Client: The target is an MmcQ/YjbR family DNA-binding protein from Streptosporangium: MAVVDDVRALGIELERSYHAYVRGRLKFRVGQIVYAAFSVDESVMGFAFPKEERAALVVGDPRKFQMPAASELRFNWVHADLALLEPAEAREFVVDAWRMVVPNKLSRAYDLAHPDGPG

The starting nanobody, numbered sequentially along its chain, is: QVQLQESGGGLVQAGGSLRLSCAASGTTDDIFVMGWYRQAPGKERELVAGIAGTGITMYADSVKGRFTISRDNAKNTVYLQMNSLKPEDTAVYYCAVWILRLRGRIPLRSYWGQGTQVTVSS

Predicted structure:
């Protein structure tokens, strides 16, 4: 069972990443790009994920993963219920979302520094 | 390494039927989702149908009622029964599988077949 505190530190520790709050909602950003965002009650994580492939997550486990809102469908974005993720799983999704918004060399540098992943 | 072998494509007249098959090999992990995508010339690749190990399915609106996806989990094989085919169904059809990994750096890995041509003549 994951909570926002299982991933909160990644939102700062990942290269170029920082926290932002918009109307009380935590977001992880690189520059102007939001790659993870949390509902007000912090039960749902939205995160960058290839829009061509997100239907596979939802079909595979529709309790855990949901399509984003209609206004978000054009973006590379998907939702997950944090309570249904393991903490390690949630961390992996956050790192993968971050990889989508940074140059490949930063993604590779991360892999060299973390051969076993984010923990 | 995961390998996908697609079969069943070909040329068919409008109104006809084809059945695509795709067998996945090279893994002992359970396959989370299997599915079919298609790409027509000059268009983006689009999802046609997907099926989870639990049997949950999803279809593109353009194929609902005409196509049926199924899978045989013992054989790691997915099927697409395509009925009432239309010229607009003409595309290369790709088998895809997703394996959910709880350790390592990628929680979901996708693997794609080489594609099989489906041509529907009027």
């Amino acid at each position: 069972m994951a909570v926002v505190d299982d991933v909160r530190a990644l939102g700062i520790e990942l290269e170029r990443s920082y926290h932002a709050y918009v109307r009380g909602r935590l977001k992880f950003r690189v520059g102007q790009i939001v790659y993870a965002a949390f509902s007000v009650d912090e039960s749902v994580m939205g995160f960058a994920f290839p829009k061509e492939e997100r239907a596979a997550l939802v079909v595979g486990d529709p309790r855990k993963f949901q399509m984003p809102a209609a206004s978000e469908l054009r973006f590379n974005w998907v939702h997950a219920d944090l309570a249904l993720l393991e903490p390690a799983e949630a961390r992996e999704f956050v790192v993968d979302a971050w990889r989508m918004v940074v140059p490949n060399k930063l993604s590779r540098a991360y892999d060299l520094a973390h051969p076993d992943g984010p923990g | 390494q995961v390998q996908l072998q697609e079969s069943g494509g070909g040329l068919v007249q409008a109104g006809g039927s084809l059945r695509l098959s795709c067998a996945a090999s090279g893994t002992t992990d359970d396959i989370f989702v299997m599915g079919w995508y298609r790409q027509a010339p000059g268009k983006e690749r689009e999802l046609v149908a997907g099926i989870a190990g639990t049997g949950i399915t999803m279809y593109a609106d353009s194929v609902k009622g005409r196509f049926t996806i199924s899978r045989d989990n013992a054989k790691n094989t997915v099927y697409l029964q395509m009925n009432s085919l239309k010229p607009e169904d003409t595309a290369v059809y790709y088998c895809a599988v997703w394996i959910l990994r709880l350790r390592g750096r990628i929680p979901l890995r996708s693997y794609w077949g080489q594609g099989t041509q489906v041509t529907v003549s009027s």

Consultant: Every structure and binding effect discussed here is predicted by computation rather than measured.

Client: What does Val33Leu do in the binder's CDR1?

Consultant: It gives a far poorer predicted binder. Val33 rests against Ala56 and Val59 on a target helix, whereas the leucine design cannot be placed reliably. The longer side chain may be hard to fit there without displacing the binder. The starting design remains the current lead.

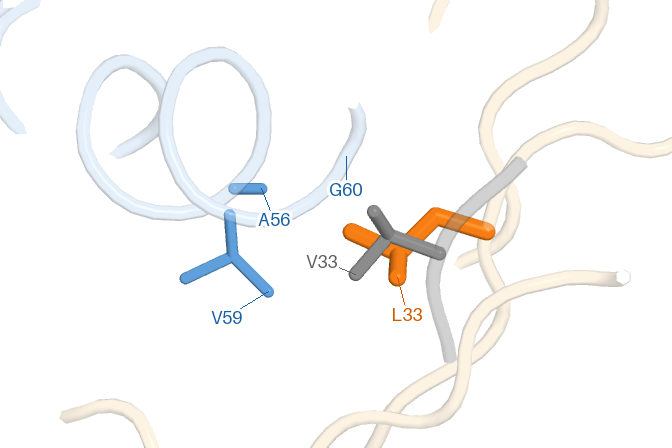
Val33Leu near target Ala56, Val59 and Gly60, with the old side chain gray, the new one orange and target residues blue. The close-ups each come from a single predicted structure, whose polar contacts are dashed; the text follows the consensus of the predictions, so the two can differ.

Client: What about Gly50Ala in CDR2?

Consultant: The modelled interface improves greatly. Gly50 only grazes target Val59, while alanine's methyl group packs against it, probably filling a small hydrophobic gap. Elsewhere, binder Arg45 gains a salt bridge to target Glu52, binder Trp112 meets that same glutamate, and binder Met58 reaches target Ala55. This design becomes the current lead.

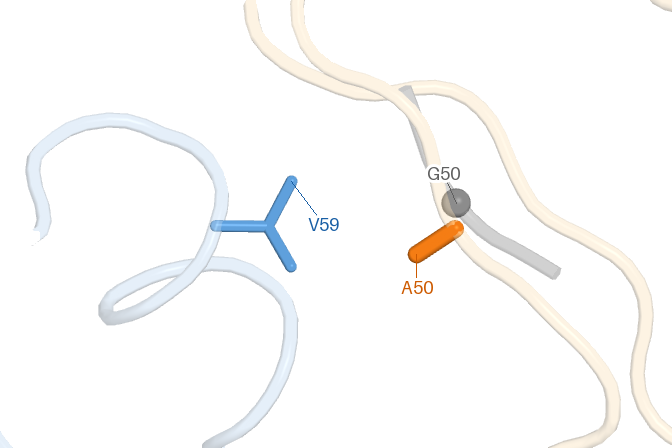
Gly50Ala beside target Val59.

Client: And Pro107Leu in CDR3?

Consultant: Predicted binding is essentially unchanged. Proline lies against target Asp96, while leucine merely brushes target Glu92. Binder Arg105 gains a salt bridge to Glu92, but binder Trp112 leaves target Glu52, so gains and losses may cancel. Pro107 stays.

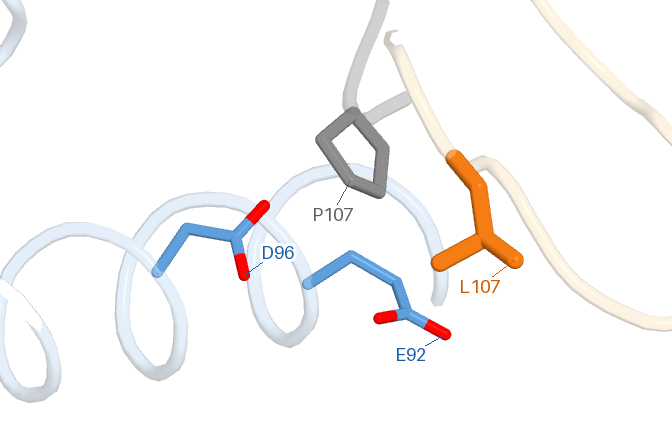
Pro107Leu with target Glu92 and Asp96.

Client: How does Ser110Gln in CDR3 compare?

Consultant: It is far inferior by the score. Serine hydrogen-bonds to target Glu53, which glutamine scarcely reaches. The salt bridge from binder Arg45 and the packing of binder Ala50 also disappear. Glutamine can donate hydrogen bonds too, so the short hydroxyl's geometry seems to matter more than polarity alone. The current lead keeps Ser110.

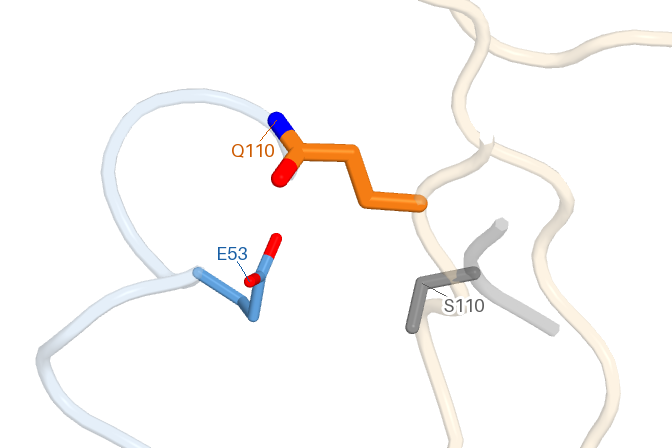
Ser110Gln next to target Glu53.

Client: What happens with Phe32Glu in CDR1 plus Ile51Leu and Ala52Leu in CDR2?

Consultant: Together they are predicted to weaken binding sharply. In the current lead, Phe32 covers target Gly60, Ala52 sits against target Val59, and Ile51 makes only glancing contact with that valine. The mutated design has no dependable pose. Glutamate near target Asp61 could be repelled, and leucine at 52 could be crowded, but the effects cannot be separated. None is kept.

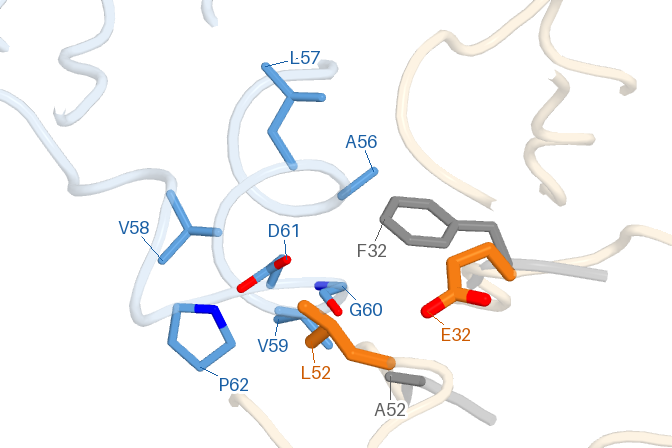
Phe32Glu and Ala52Leu laid onto the earlier design's pose, beside target residues Ala56 through Pro62.

Client: What does Ile106His do in CDR3?

Consultant: The design is about level by the score. Isoleucine leans on target Glu89 and Glu92; histidine instead hydrogen-bonds to target Asp96 and lies against target Arg99. Binder Trp112 also loses target Glu52. The new bond apparently just compensates for the lost packing, and the current lead stands.

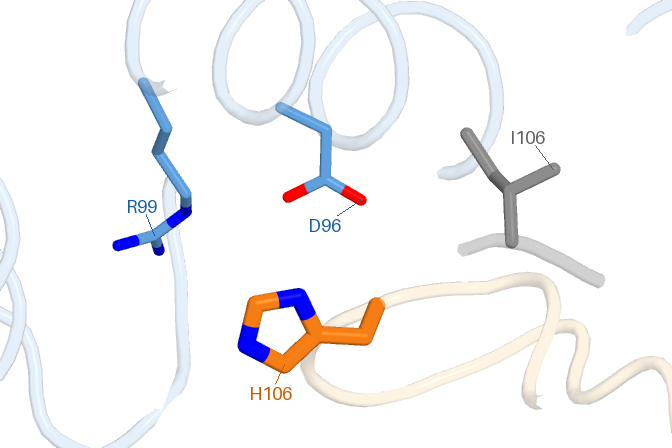
Ile106His with target Asp96 and Arg99, the old binder laid onto the new pose.

Client: And Leu100Tyr, in the same loop?

Consultant: That is a better predicted binder. Leu100 has no consistent target contact, but tyrosine packs against target Leu57, Phe65, Glu89 and Phe93 and hydrogen-bonds to Glu89. It plausibly suits this patch because its ring covers hydrophobic residues while its hydroxyl serves the acidic one. Binder Leu108 also reaches target Phe49. The gain comes despite binder Arg105 approaching the like-charged target Arg99, and this design is now the current lead.

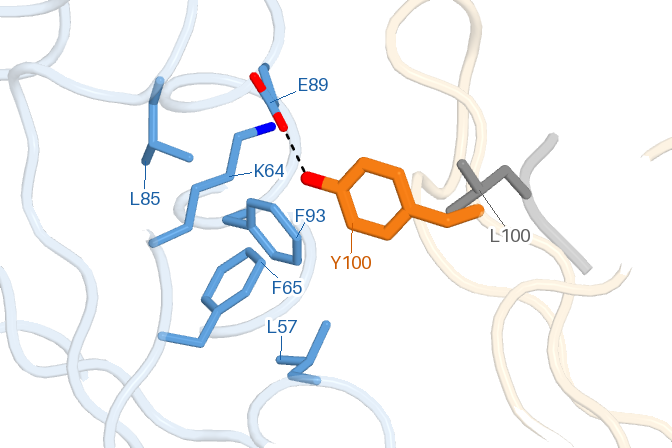
Leu100Tyr among target Leu57, Phe65, Glu89 and Phe93.

Client: How do Trp98Asn, Ile106Pro and Pro107Leu fare together in CDR3?

Consultant: The combination is superior by the score. Asn98 keeps tryptophan's contact with target Ala56 but gives up its hydrogen bond to target Glu53. Position 106 has little contact before or after. Leu107 keeps proline's packing against target Glu92 and Phe93 and adds Glu89.

Binder Glu44 gains a salt bridge to target Lys51, and binder Leu47 meets target Ala55. Binder Arg105 moves from target Arg99 and Asp111 to Asp116, losing both a like-charge encounter and a salt bridge. Pro107Leu alone was neutral in an earlier lead, so no single mutation can take the credit. All three enter the current lead.

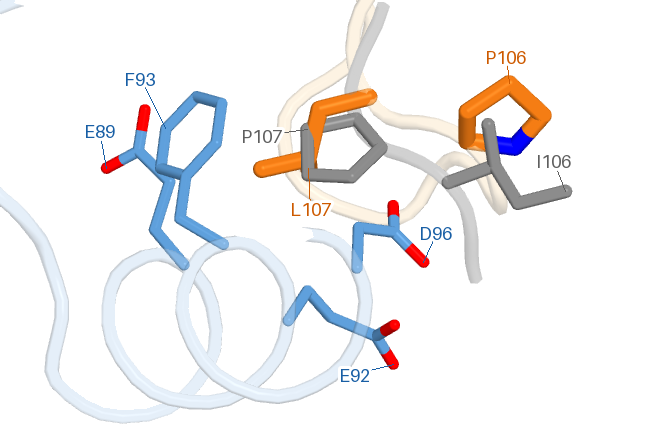
Pro107Leu and Ile106Pro with target Glu89, Glu92, Phe93 and Asp96.

Client: What about Ala50Gly, Tyr100Leu and Leu107Arg?

Consultant: The modelled interface deteriorates severely. Gly50 hardly meets target Val59, and Leu100 retains only target Leu57 from tyrosine's patch. Arg107 abandons leucine's contacts and just skims target Asp96, forming no salt bridge despite the acidic surroundings. Two mutations reverse earlier gains, so arginine's share of the loss is unclear. The current lead is unchanged.

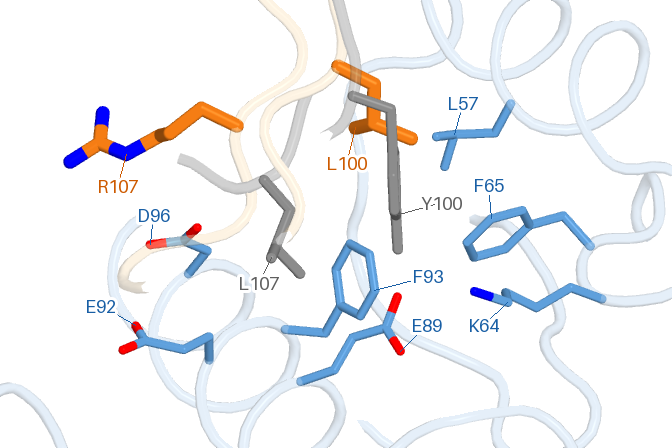
Tyr100Leu and Leu107Arg near target Leu57, Phe65, Glu89, Glu92, Phe93 and Asp96.

Client: What comes of Ile56Leu in CDR2?

Consultant: It makes no appreciable difference to predicted binding. Both side chains pack against target Val59 and Pro62, although binder Ala52 loses its contact with Val59. This spot seems to accept either shape of a similarly sized hydrophobic residue. Ile56 is retained.

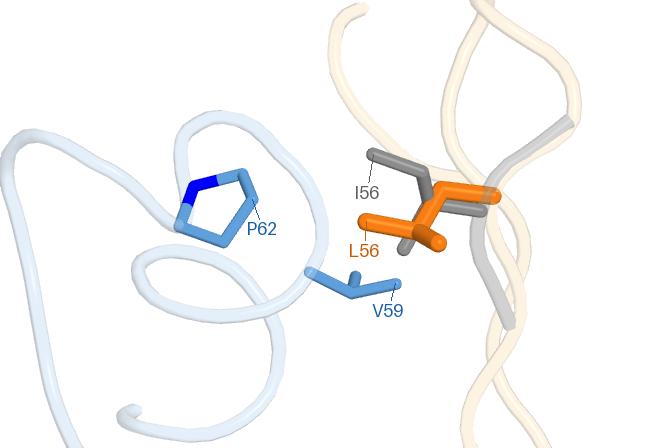
Ile56Leu against target Val59 and Pro62.

Client: And Ala50Gly and Tyr100Leu with Leu107Pro?

Consultant: This design is a much poorer predicted binder. Gly50 loosens the contact with target Val59, and Leu100 only brushes target Leu57 and Phe93. Pro107 keeps Phe93 and adds target Asp96, but drops Glu89 and Glu92. Binder Tyr37 also loses its hydrogen bond to the backbone of target Glu52. A new salt bridge between binder Arg103 and target Glu92 does not make up the difference. Proline served in earlier leads, so the reversions at 50 and 100 are the likelier causes. None is adopted.

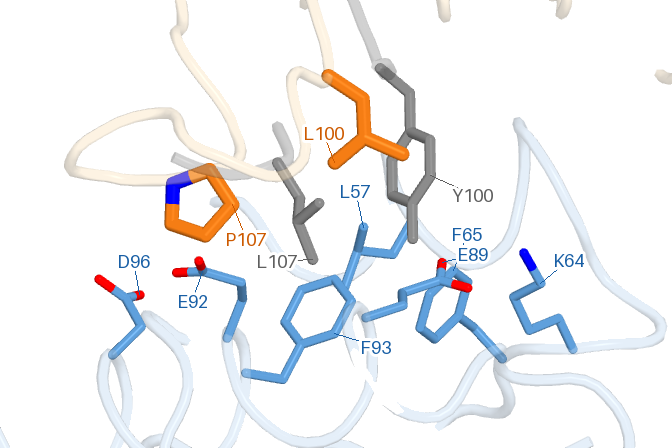
Tyr100Leu and Leu107Pro near target Leu57, Phe65, Glu89, Glu92, Phe93 and Asp96.

Client: How about Ala52Thr with the CDR3 mutations Arg103Phe and Arg105Gln?

Consultant: They are predicted to weaken binding. Thr52 still contacts target Val59, though binder Ile56 loses target Pro62. Phe103 trades a salt bridge to target Glu86 for packing against Ala88. Gln105 still touches target Glu92, but lacks arginine's salt bridge to it and hydrogen bonds to the backbone of target Pro115 and Asp116. Removing positive charge from an acidic surface is a plausible cause, though no mutation is isolated. The current lead holds.

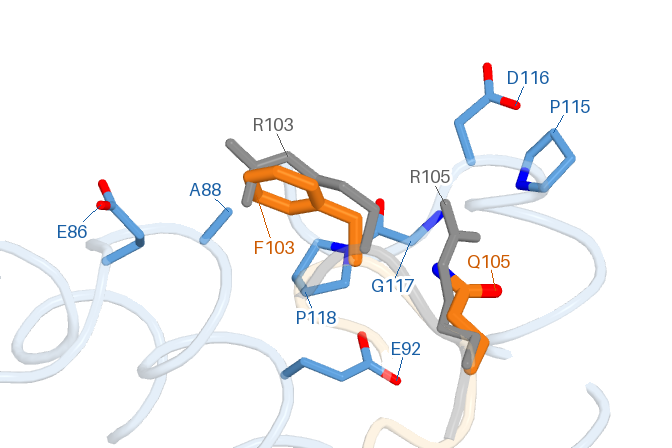
Arg105Gln and Arg103Phe with target Glu86, Ala88, Glu92, Pro115 and Asp116.

Client: What do Ala52Leu, Leu107His and Ser110Asn give?

Consultant: A design that is greatly inferior by the score. The original residues pack against target Val59, cover target Phe93 and its neighboring glutamates, and hydrogen-bond to target Glu53, respectively. With the mutations, no trustworthy pose emerges. Both designs carrying Leu52 behave this way, and both replacements of Ser110 accompany large losses, hinting that these sites prefer small residues. The blame here cannot be divided, and all three are dropped.

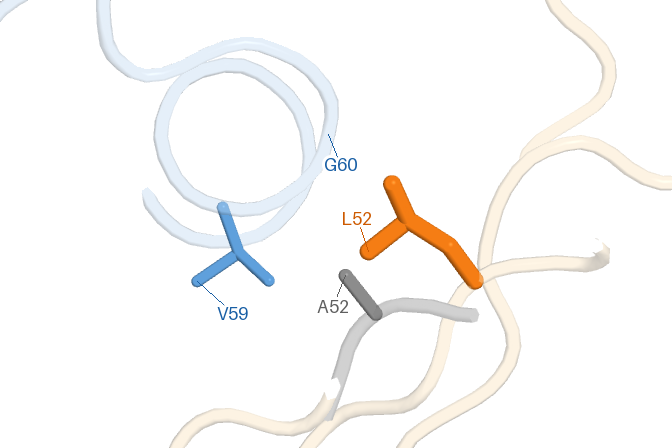
Ala52Leu beside target Val59 and Gly60.

Client: What about Val33Leu, Tyr100Leu and Leu107Trp?

Consultant: The modelled interface deteriorates substantially. Leu33 keeps valine's contacts with target Ala56 and Val59, but the binder shifts position. Leu100 again holds only target Leu57. Trp107 leaves target Glu89 and Glu92, contacts target Phe49, Pro50, Phe93 and Asp96, and hydrogen-bonds to Asp96. Meanwhile, binder Tyr37 loses target Glu52, and binder Glu44 loses its salt bridge. Tryptophan's new contacts may come at the expense of the framework's, though Leu33 and Leu100 are already suspect. The current lead stays.

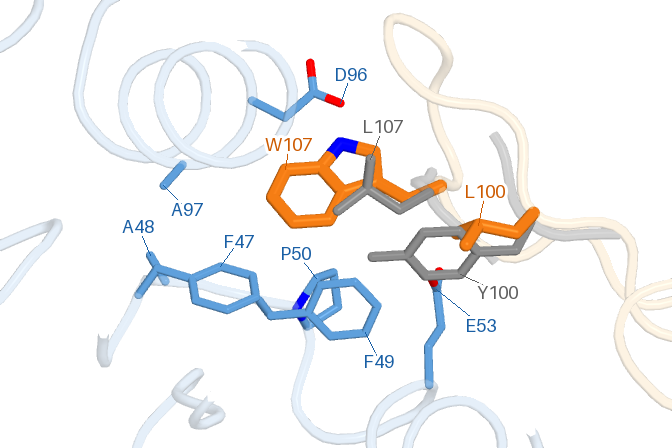
Leu107Trp and Tyr100Leu, the old binder laid onto the new pose, with target Phe49, Pro50, Glu53 and Asp96.

Client: And Leu102Ile in CDR3?

Consultant: Predicted binding stays about the same. Isoleucine keeps leucine's contact with target Glu89 and adds Glu86, while binder Leu47 loses target Ala55. Either isomer appears able to rest on these glutamates, and Leu102 remains.

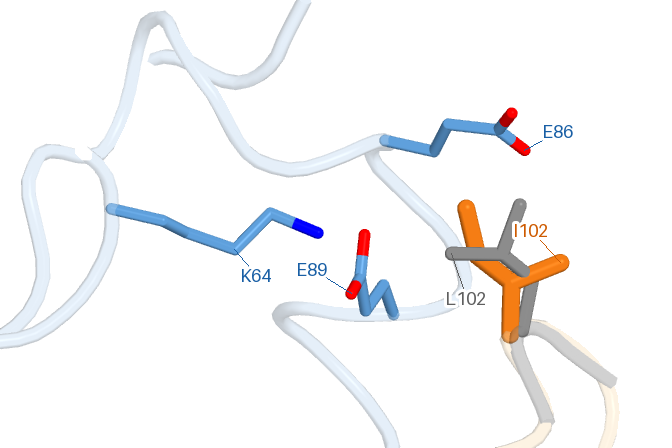
Leu102Ile near target Lys64, Glu86 and Glu89.

Client: Which design is best overall?

Consultant: The one carrying Gly50Ala, Trp98Asn, Leu100Tyr, Ile106Pro and Pro107Leu. It is a far better predicted binder than the start, with a confidently modelled interface: QVQLQESGGGLVQAGGSLRLSCAASGTTDDIFVMGWYRQAPGKERELVAAIAGTGITMYADSVKGRFTISRDNAKNTVYLQMNSLKPEDTAVYYCAVNIYRLRGRPLLRSYWGQGTQVTVSS

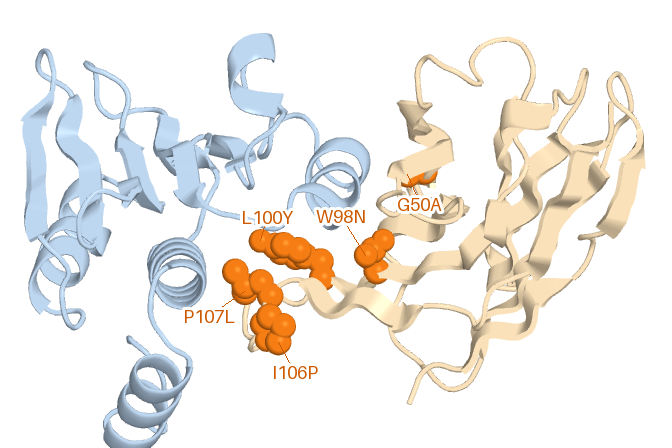
The whole final complex, with the target pale blue, the binder pale orange and side chains that differ from the start as orange spheres.

Client: What does this target want from a binder?

Consultant: The predictions favor close hydrophobic packing around target Ala56 and Val59, using compact binder residues Val33, Ala50 and Ala52, alongside Met58 and isoleucine or leucine at 56. They favor tyrosine at 100, covering target Leu57, Phe65 and Phe93 while hydrogen-bonding to Glu89, with leucines at 107 and 108 nearby. Ala50 and Tyr100 are the gains traceable to single mutations.

Around that packing, the favored design pairs binder Ser110 with target Glu53, framework Tyr37 and Arg45 with target Glu52, and framework Glu44 with target Lys51. Binder Arg103 and Arg105 answer target Glu86 and Glu92. Positions 102 and 106 appear more forgiving.

The predictions disfavor leucine at 33, glycine at 50, leucine at 100 and glutamine at 110. On evidence from combined mutations only, they also argue against enlarging Ala52 or removing the positive charges at 103 and 105.